Shaping a nanobody against a VRR-NUC domain protein

The target is a VRR-NUC domain-containing protein from a marine sediment metagenome. Its sequence is: MATSKLREKQVEARIVKRAREHGGTAYKFTSPGRRAVPDRILVVPCFDMIPFVEAKRPGEVPTPSQEREHKKLRNAGAVVFVVDTYEKIDWMFEQLCNGACK

The site lies mostly toward the target's C-terminal end, where a strand, its flanking helices and nearby loops present both hydrophobic and charged side chains. The binder is a nanobody, a single antibody domain whose framework supports the loops CDR1, CDR2 and CDR3. Its starting sequence is: QVQLQESGGGLVQAGGSLRLSCAASGNVFRIIAGGWYRQAPGKEREFVASITIRGRTNYADSVKGRFTISRDNAKNTVYLQMNSLKPEDTAVYYCAVIASDRDNTGGAAGYWGQGTQVTVSS

In silico complex, binder last:
């Protein structure tokens, strides 16, 4: 399956799969009263942190309301990833876990 | 928007020491994770060491006990102290970091340094 034809739910599913493969969980994230929060929180042992992640279809970017919410989270100290391809997801896991889990 | 500046490479005799530095500059907000990689001529790039935002470290088996990674959050700098150097350590050493910047709305991003040559003579 070519990554340029992926649907958002397929991108999100890759995140869930990679988290499980690394002994962690990609929890669905919601915040009452705040509609534009990131899709998931990644709790993965080799990360030594708990980032938020927003999945998009290839080539899509966060909406303006999502961008505002992501900025608020980052300014408060949170790490927010935006990923739209399998390659970006795999890179994120590789860099955060490189050598730590293997 | 973030630039990495590596320093500390050079020529050293076997058994000697070098300290590499990797300073992040520009609109850097924080370094999320940092690491060092190396590539010898004709070989694939390999992992050397990593350090997380909370200070957890990891090392390749080939350098464990000889190399120490550290970070200075106030200076946005990652270090690699290399002791007991061997000719086999000869390579171009690359700093890689995941960092967020103050203006980046697309999330945390990866950055690579330009590489610094380390040559260990026998």
């Amino acid at each position: 399956m070519a990554t340029s034809k992926l649907r958002e739910k397929q991108v999100e599913a890759r995140i869930v799969k990679r988290a499980r493969e690394h002994g962690g969980t990609a929890y669905k994230f919601t915040s009452p009263g705040r509609r534009a929060v990131p899709d998931r929180i990644l709790v993965v042992p080799c990360f030594d942190m708990i980032p938020f992640v927003e999945a998009k279809r290839p080539g899509e970017v966060p909406t303006p309301s999502q961008e505002r919410e992501h900025k608020k989270l980052r300014n408060a100290g949170a790490v927010v990833f935006v990923v739209d391809t399998y390659e970006k997801i795999d890179w994120m896991f590789e860099q955060l876990c490189n050598g730590a889990c293997k | 928007q973030v630039q990495l500046q590596e320093s500390g490479g050079g020529l050293v005799q076997a058994g000697g020491s070098l300290r590499l530095s990797c300073a992040a500059s520009g609109n850097v907000f924080r370094i999320i994770a940092g690491g060092w990689y190396r590539q010898a001529p004709g070989k694939e790039r390999e992992f050397v060491a990593s350090i997380t935002i909370r200070g957890r470290t990891n090392y390749a088996d080939s350098v464990k006990g000889r190399f120490t990674i550290s970070r200075d959050n106030a200076k946005n700098t990652v270090y690699l102290q290399m002791n007991s150097l061997k000719p086999e350590d000869t390579a171009v050493y690359y700093c890689a970091v995941i960092a967020s910047d103050r203006d980046n709305t697309g999330g945390a991003a990866g950055y690579w340094g330009q590489g610094t040559q380390v040559t260990v003579s026998s």

Residues are numbered sequentially along each chain, without an antibody numbering scheme. All structures here are modeled, and the effects on binding are estimates that no experiment has tested.

At the start, CDR1 places R30 against the backbone of target G77 and I32 against target M49 and V79. CDR2 gathers around target D48, while framework residues Y37 and F47 meet target N98. In CDR3, I98 rests on a largely hydrophobic patch and A108 lies along the target strand. Each variant is built from, and compared with, the best design so far, called the incumbent.

We begin with I98→V in CDR3, where the isoleucine lies against target F81, W91, Q95 and L96. Swapped into the incumbent, the substitution leaves predicted binding about the same, and I98 stays. Valine, one carbon smaller, loses target L96 but keeps the rest, suggesting that this extra reach matters little.

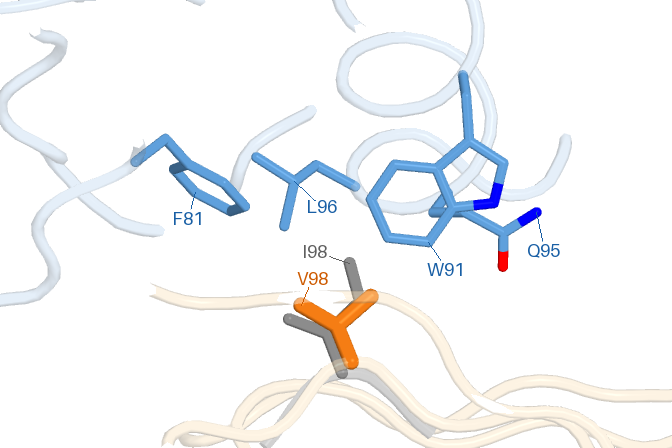
I98→V beside target F81, W91, Q95 and L96, with the old side chain gray, the new one orange and target residues blue. Dashes in these pictures mark polar contacts in a single prediction; the description keeps to bonds found in a majority of the models.

Next is R56→K in CDR2. The arginine contacts target C46 and D48 and hydrogen-bonds to the backbone of that cysteine. Within the binder, this substitution makes little difference to predicted affinity and is not kept. Lysine touches only target D48, and binder R54 loses its salt bridge to that aspartate. Apparently neither the bridge nor the backbone bond is decisive.

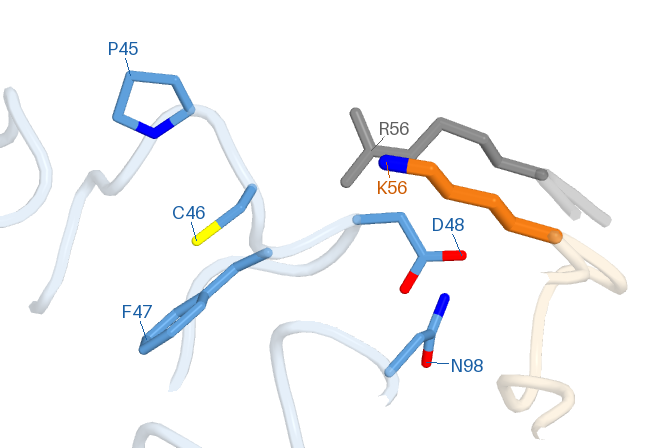
R56→K near target C46, F47 and D48.

The following variant combines T52→R in CDR2 with G107→E in CDR3. T52 hydrogen-bonds to target D48, while G107 grazes target R74, V80 and V82. If the binder acquires both, the complex is expected to be less stable, so the pair is dropped. No reliable pose emerges. Either larger side chain could crowd the interface despite an opposite charge nearby, but their effects cannot be separated.

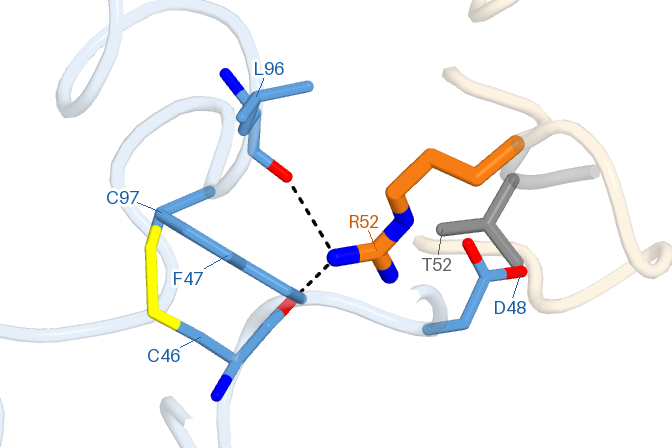
T52→R near target C46, F47, D48 and L96.

G106→Q adds a side chain to a CDR3 glycine that just brushes target V82. Basically, it moves predicted binding almost nowhere, and glycine stays. Glutamine makes the same faint contact, so its amide seems to find no useful partner.

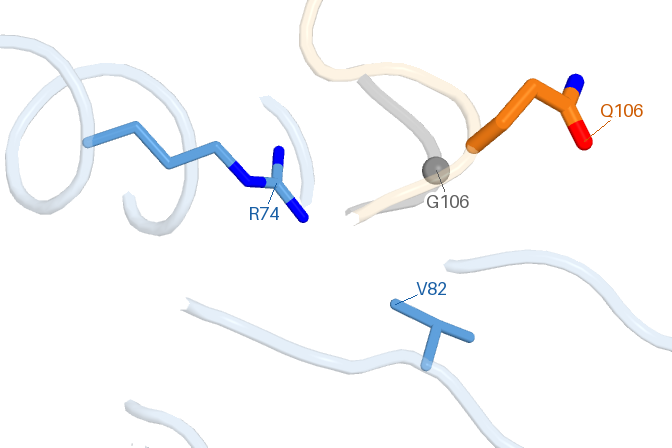
G106→Q with target R74 and V82.

G110→W puts a large aromatic ring on a CDR3 position in light contact with target W91. Introduced into the incumbent, it leaves computed binding essentially unchanged and is not retained. The tryptophan lies against target K88 and W91, and binder T105 settles against target E67, but CDR2 loses contacts with target C46 and D48. Added contact need not mean a better interface.

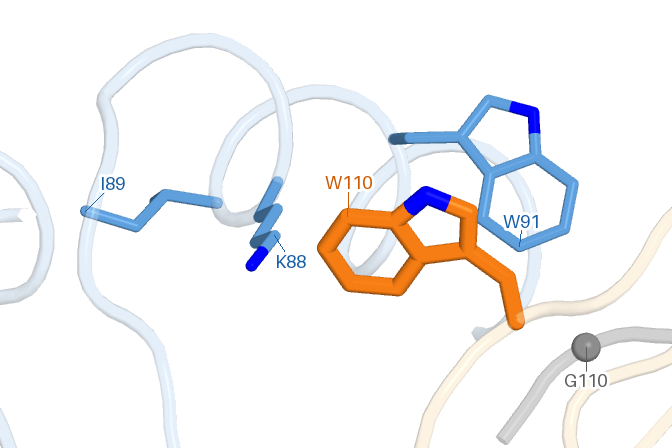
G110→W with target K88, I89 and W91.

T105→D replaces a CDR3 threonine at the edge of target E67. This substitution decreases the binder's predicted affinity and is discarded. The model gives no dependable pose, although repulsion between the new aspartate and the target glutamate is a reasonable guess.

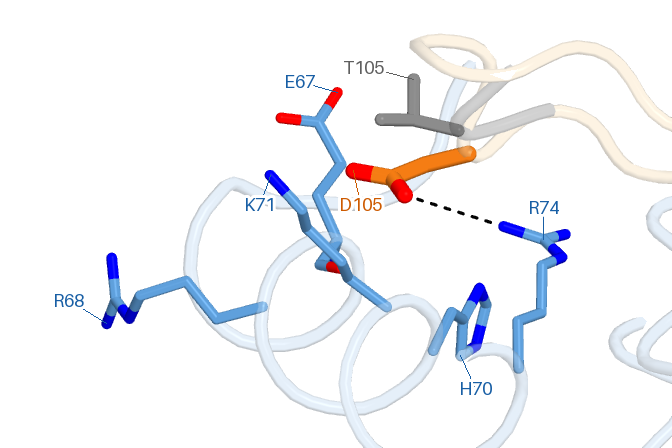
T105→D near target E67, H70, K71 and R74.

S100→D alters a CDR3 serine that has no consistent contact with the target. Assuming the binder acquires it, the complex is predicted to be more stable, and this variant becomes the incumbent. The aspartate only just reaches target R74. Attraction between opposite charges may help, since it acts without tight packing, but so faint a contact is not a full explanation.

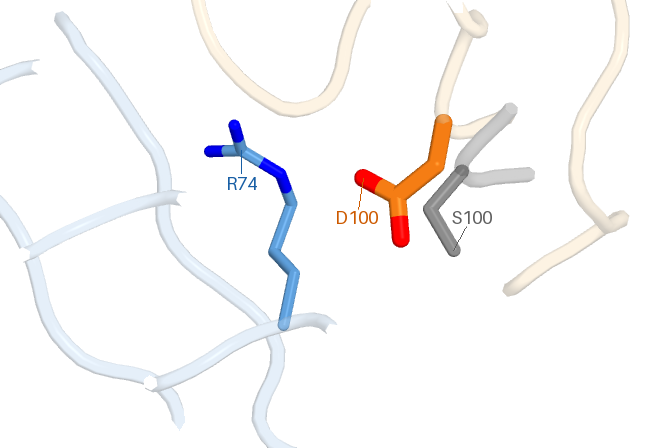
S100→D beside target R74.

Now take R56→Y together with A108→Y. R56 bonds to the backbone of target C46 and touches target D48; A108 forms a backbone-to-backbone hydrogen bond with target V80 and rests on target F81. Together they push predicted binding downward, and neither is kept. Y56 still touches target D48 and Y108 meets target K88, but both backbone bonds disappear, as does one from binder S50 to target N98. These losses may account for the decline without telling us which substitution is responsible.

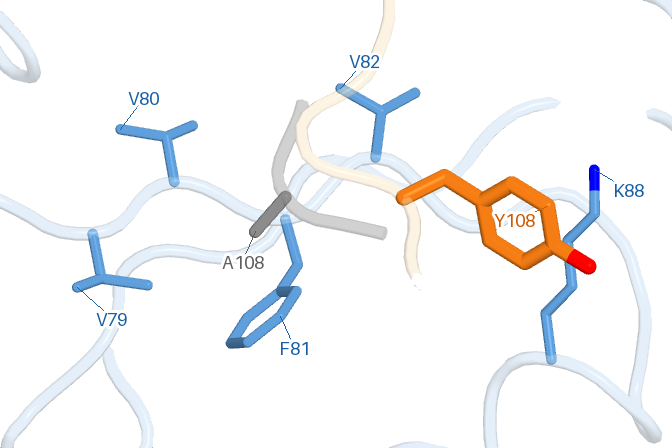
A108→Y with target V80, F81, V82 and K88.

T105→P returns to the CDR3 threonine, which now sits against target E67. Swapped into the incumbent, proline boosts predicted binding and is carried forward. Its ring contacts target P62 as well as E67. Nearby, binder R102 gains hydrogen bonds to target R74 and N75, and binder D103 forms a salt bridge with target K71, although binder S50 loses its bond to target N98. Proline restricts the backbone and may hold the loop in a useful shape, without the negative charge that aspartate brings here.

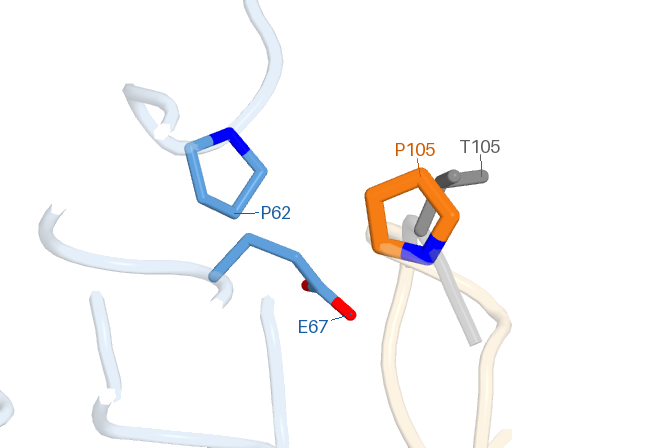
T105→P beside target P62 and E67.

A33→V enlarges a CDR1 alanine that makes no lasting target contact. Within the binder, the substitution increases predicted affinity, giving a new incumbent. Valine lightly touches target M49, Q95 and L96, and the backbone of binder N104 gains a hydrogen bond to target R74. The branched side chain probably fills some space beside this mostly nonpolar surface.

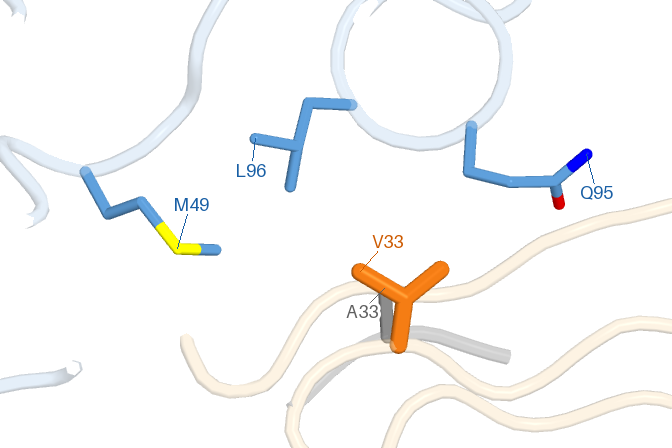
A33→V with target M49, Q95 and L96.

R30→S shortens the CDR1 arginine that hydrogen-bonds to the backbone of target G77 and A78. With this substitution, the complex is expected to be far less stable, so R30 stays. Serine finds no steady partner, binder I32 leaves target M49, and binder R102 loses its hydrogen bonds. A new salt bridge from binder D100 to target R74 does not compensate. Arginine's long reach to backbone carbonyls seems to anchor this side of the interface.

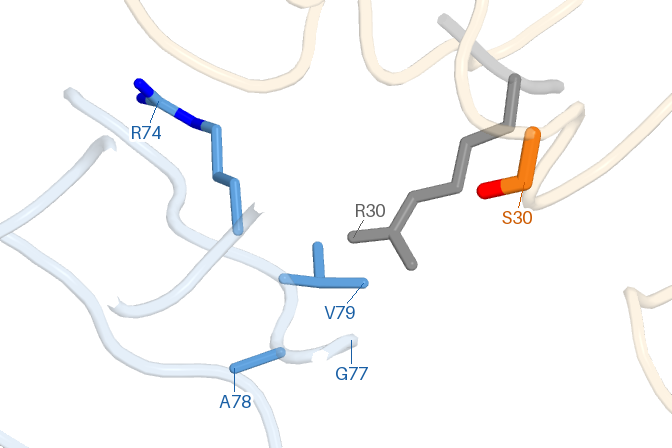
R30→S near target R74, G77, A78 and V79.

Another CDR1 variant pairs F29→E with R30→N. F29 skims target R74, while R30 holds the backbone of target G77 and A78. The pair drives predicted binding sharply downward and is dropped. E29 scarcely reaches target N75, N30 has no stable contact, and CDR3 loses bonds to the target helix even as binder D100 pairs with target R74. Losing arginine could suffice, given the serine result, but the glutamate's share is unknown.

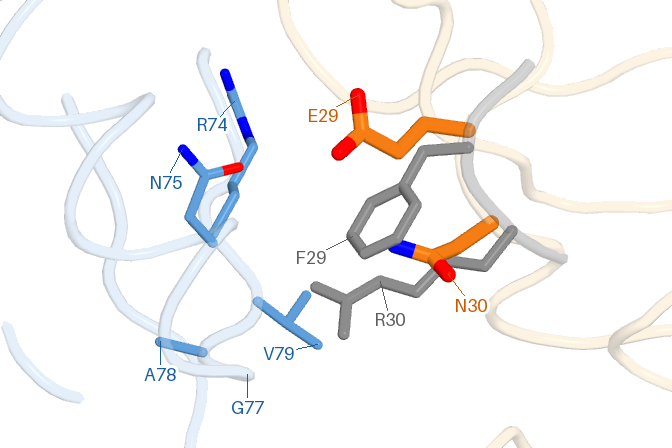
F29→E and R30→N near target R74, N75, G77 and A78.

R102→T changes a CDR3 arginine that bonds to target N75 and, through its own backbone, to target R74. Placed in the incumbent, threonine impairs modeled binding and is not kept. It makes no persistent contact, and binder N104 also loses its backbone bond to target R74. The longer side chain may help hold this stretch of loop against the helix.

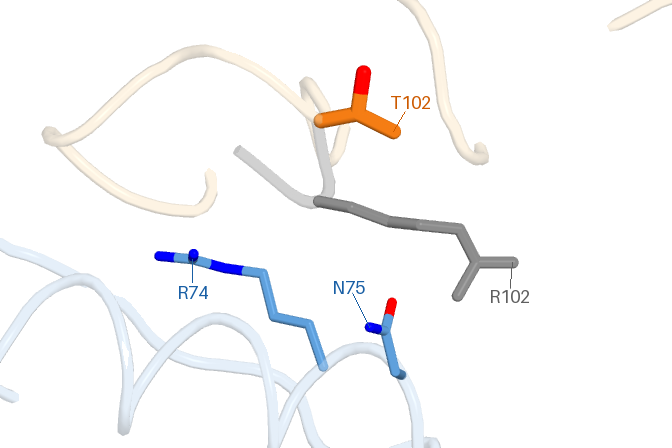
R102→T beside target R74 and N75.

A108→Y now comes alone, replacing the alanine that pairs with the backbone of target V80 and touches target F81. It lowers the binder's predicted affinity, and alanine remains. Tyrosine still touches target F81, but the backbone pairing goes, along with CDR3 bonds to target K71 and R74, despite gains around target Q95 and D48. Both variants containing Y108 lose that pairing, which suggests that the ring is too bulky for the loop to lie close to the strand.

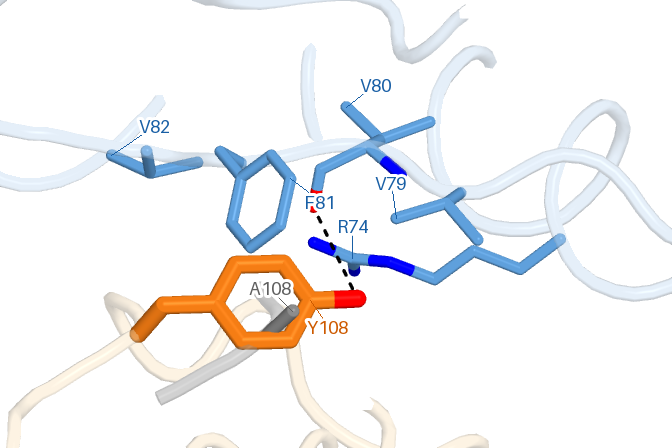
A108→Y with target R74, V80, F81 and V82.

Consider D103→N with G107→N, both in CDR3. D103 forms a salt bridge with target K71, and G107 lightly contacts target R74, V80 and V82. Once the binder acquires both, the complex is predicted to be more stable, and the variant becomes the incumbent. The pose shifts: N103 has no regular partner, while N107 hydrogen-bonds to target K88. Binder I32 trades target M49 for F81, which binder I98 releases, and binder V33 closes on target Q95. The new seating may outweigh the lost salt bridge, though neither substitution can be credited alone.

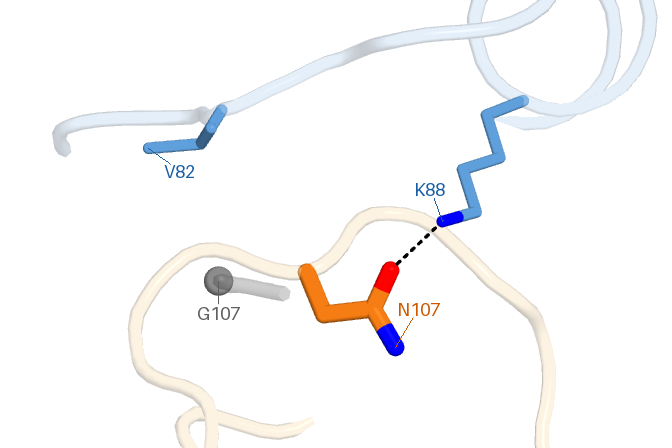
G107→N near target V82 and K88, with the old binder laid onto the new pose.

R30→E reverses the charge of the CDR1 arginine, which now bonds to the backbone of target A78 while lying close to the similarly charged target R74. In short, it pushes predicted binding steeply downward and is rejected. There is no trustworthy pose to inspect. Glutamate cannot donate a hydrogen bond to a carbonyl, and serine and asparagine are probably too short, so a long donor appears to matter more than relief of charge repulsion.

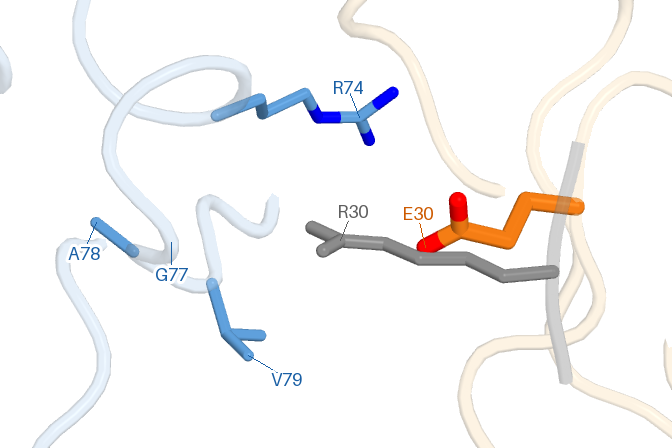
R30→E near target R74, G77, A78 and V79.

V33→A restores the original CDR1 residue where valine now rests against target Q95 and L96. Swapped into the incumbent, it weakens predicted binding, so valine stays. Alanine only grazes those residues, although binder Y37 gains contact with target W91. The forward and reverse substitutions agree, supporting the idea that valine's bulk is useful in both poses.

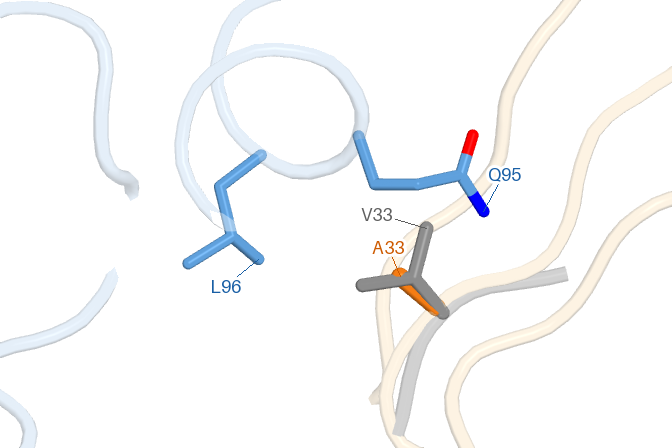
V33→A beside target Q95 and L96.

G110→D introduces a charge at the CDR3 glycine that brushes target W91. Within the binder, it reduces computed affinity and is not adopted. Aspartate sits against the target tryptophan with no other change in contacts. Since the much larger W110 is tolerated in the earlier pose, the likelier cost is shielding a carboxylate from water without giving it a partner.

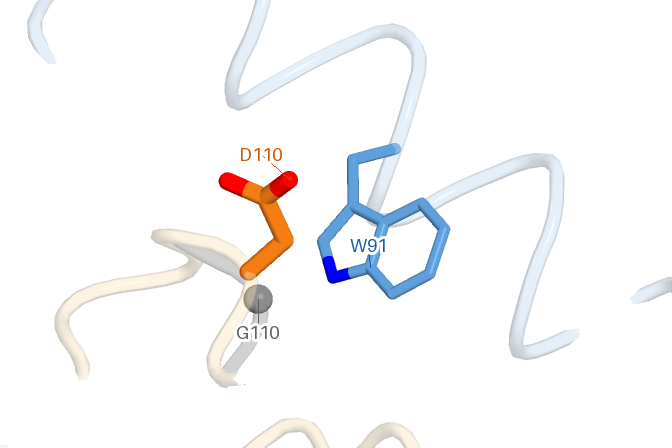
G110→D beside target W91.

G106→D changes a CDR3 glycine whose backbone now hydrogen-bonds to that of target V82. Assuming the binder acquires it, the complex is expected to be much less stable, and glycine is retained. Aspartate forms a salt bridge with target K88 but also approaches the negative target D84. The bond to target V82 disappears, as do framework and CDR3 contacts with target N98 and W91, though other contacts form. Repulsion and lost backbone pairing are plausible causes. The tolerated Q106 is uncharged and belongs to the earlier pose, which lacks this pairing.

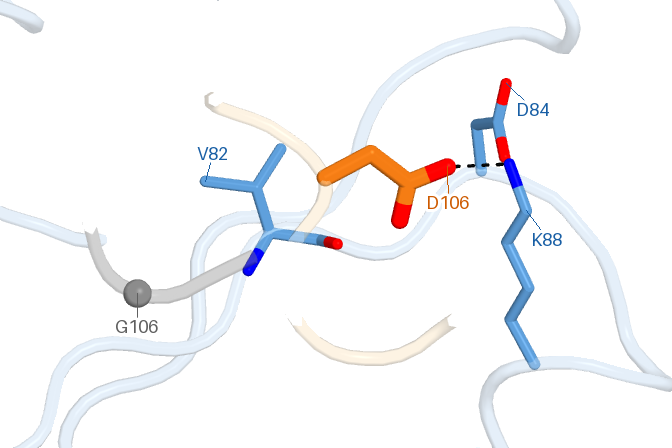
G106→D near target V82, D84 and K88, with the old binder laid onto the new pose.

The best design overall carries A33→V, S100→D, D103→N, T105→P and G107→N. It is predicted to bind far better than the starting nanobody, with moderate confidence in its modeled interface. Its sequence is: QVQLQESGGGLVQAGGSLRLSCAASGNVFRIIVGGWYRQAPGKEREFVASITIRGRTNYADSVKGRFTISRDNAKNTVYLQMNSLKPEDTAVYYCAVIADDRNNPGNAAGYWGQGTQVTVSS

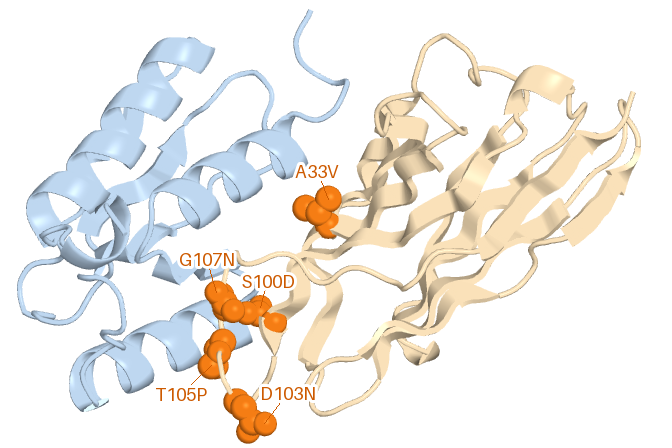
The final complex, with the target pale blue, the binder pale orange and the side chains that differ from the start shown as orange spheres.

What does this target want from a binder? In CDR1, the predictions strongly favor arginine at position 30, reaching the backbone around target A78, and prefer valine to alanine at 33, against target Q95 and L96. Binder I32, A96, I98 and W112 provide further nonpolar cover over target V79, F81 and W91. Binder T52, R54 and R56 surround target D48, and binder Y37 and F47 meet target N98, though most of these supporting positions are never varied alone.

In CDR3, the predictions favor aspartate at 100, which ends up in a salt bridge with target R74, proline at 105, and the asparagines at 103 and 107 taken together. They also favor keeping arginine at 102 and small residues at 106 and 108, where the loop can pair with the target strand. They disfavor short or acidic replacements for R30, a bulky ring at 108, and aspartate at 105, 106 or 110. Across these models, a new side-chain contact seldom makes up for losing the hydrogen bonds to the backbone in and beside the target strand.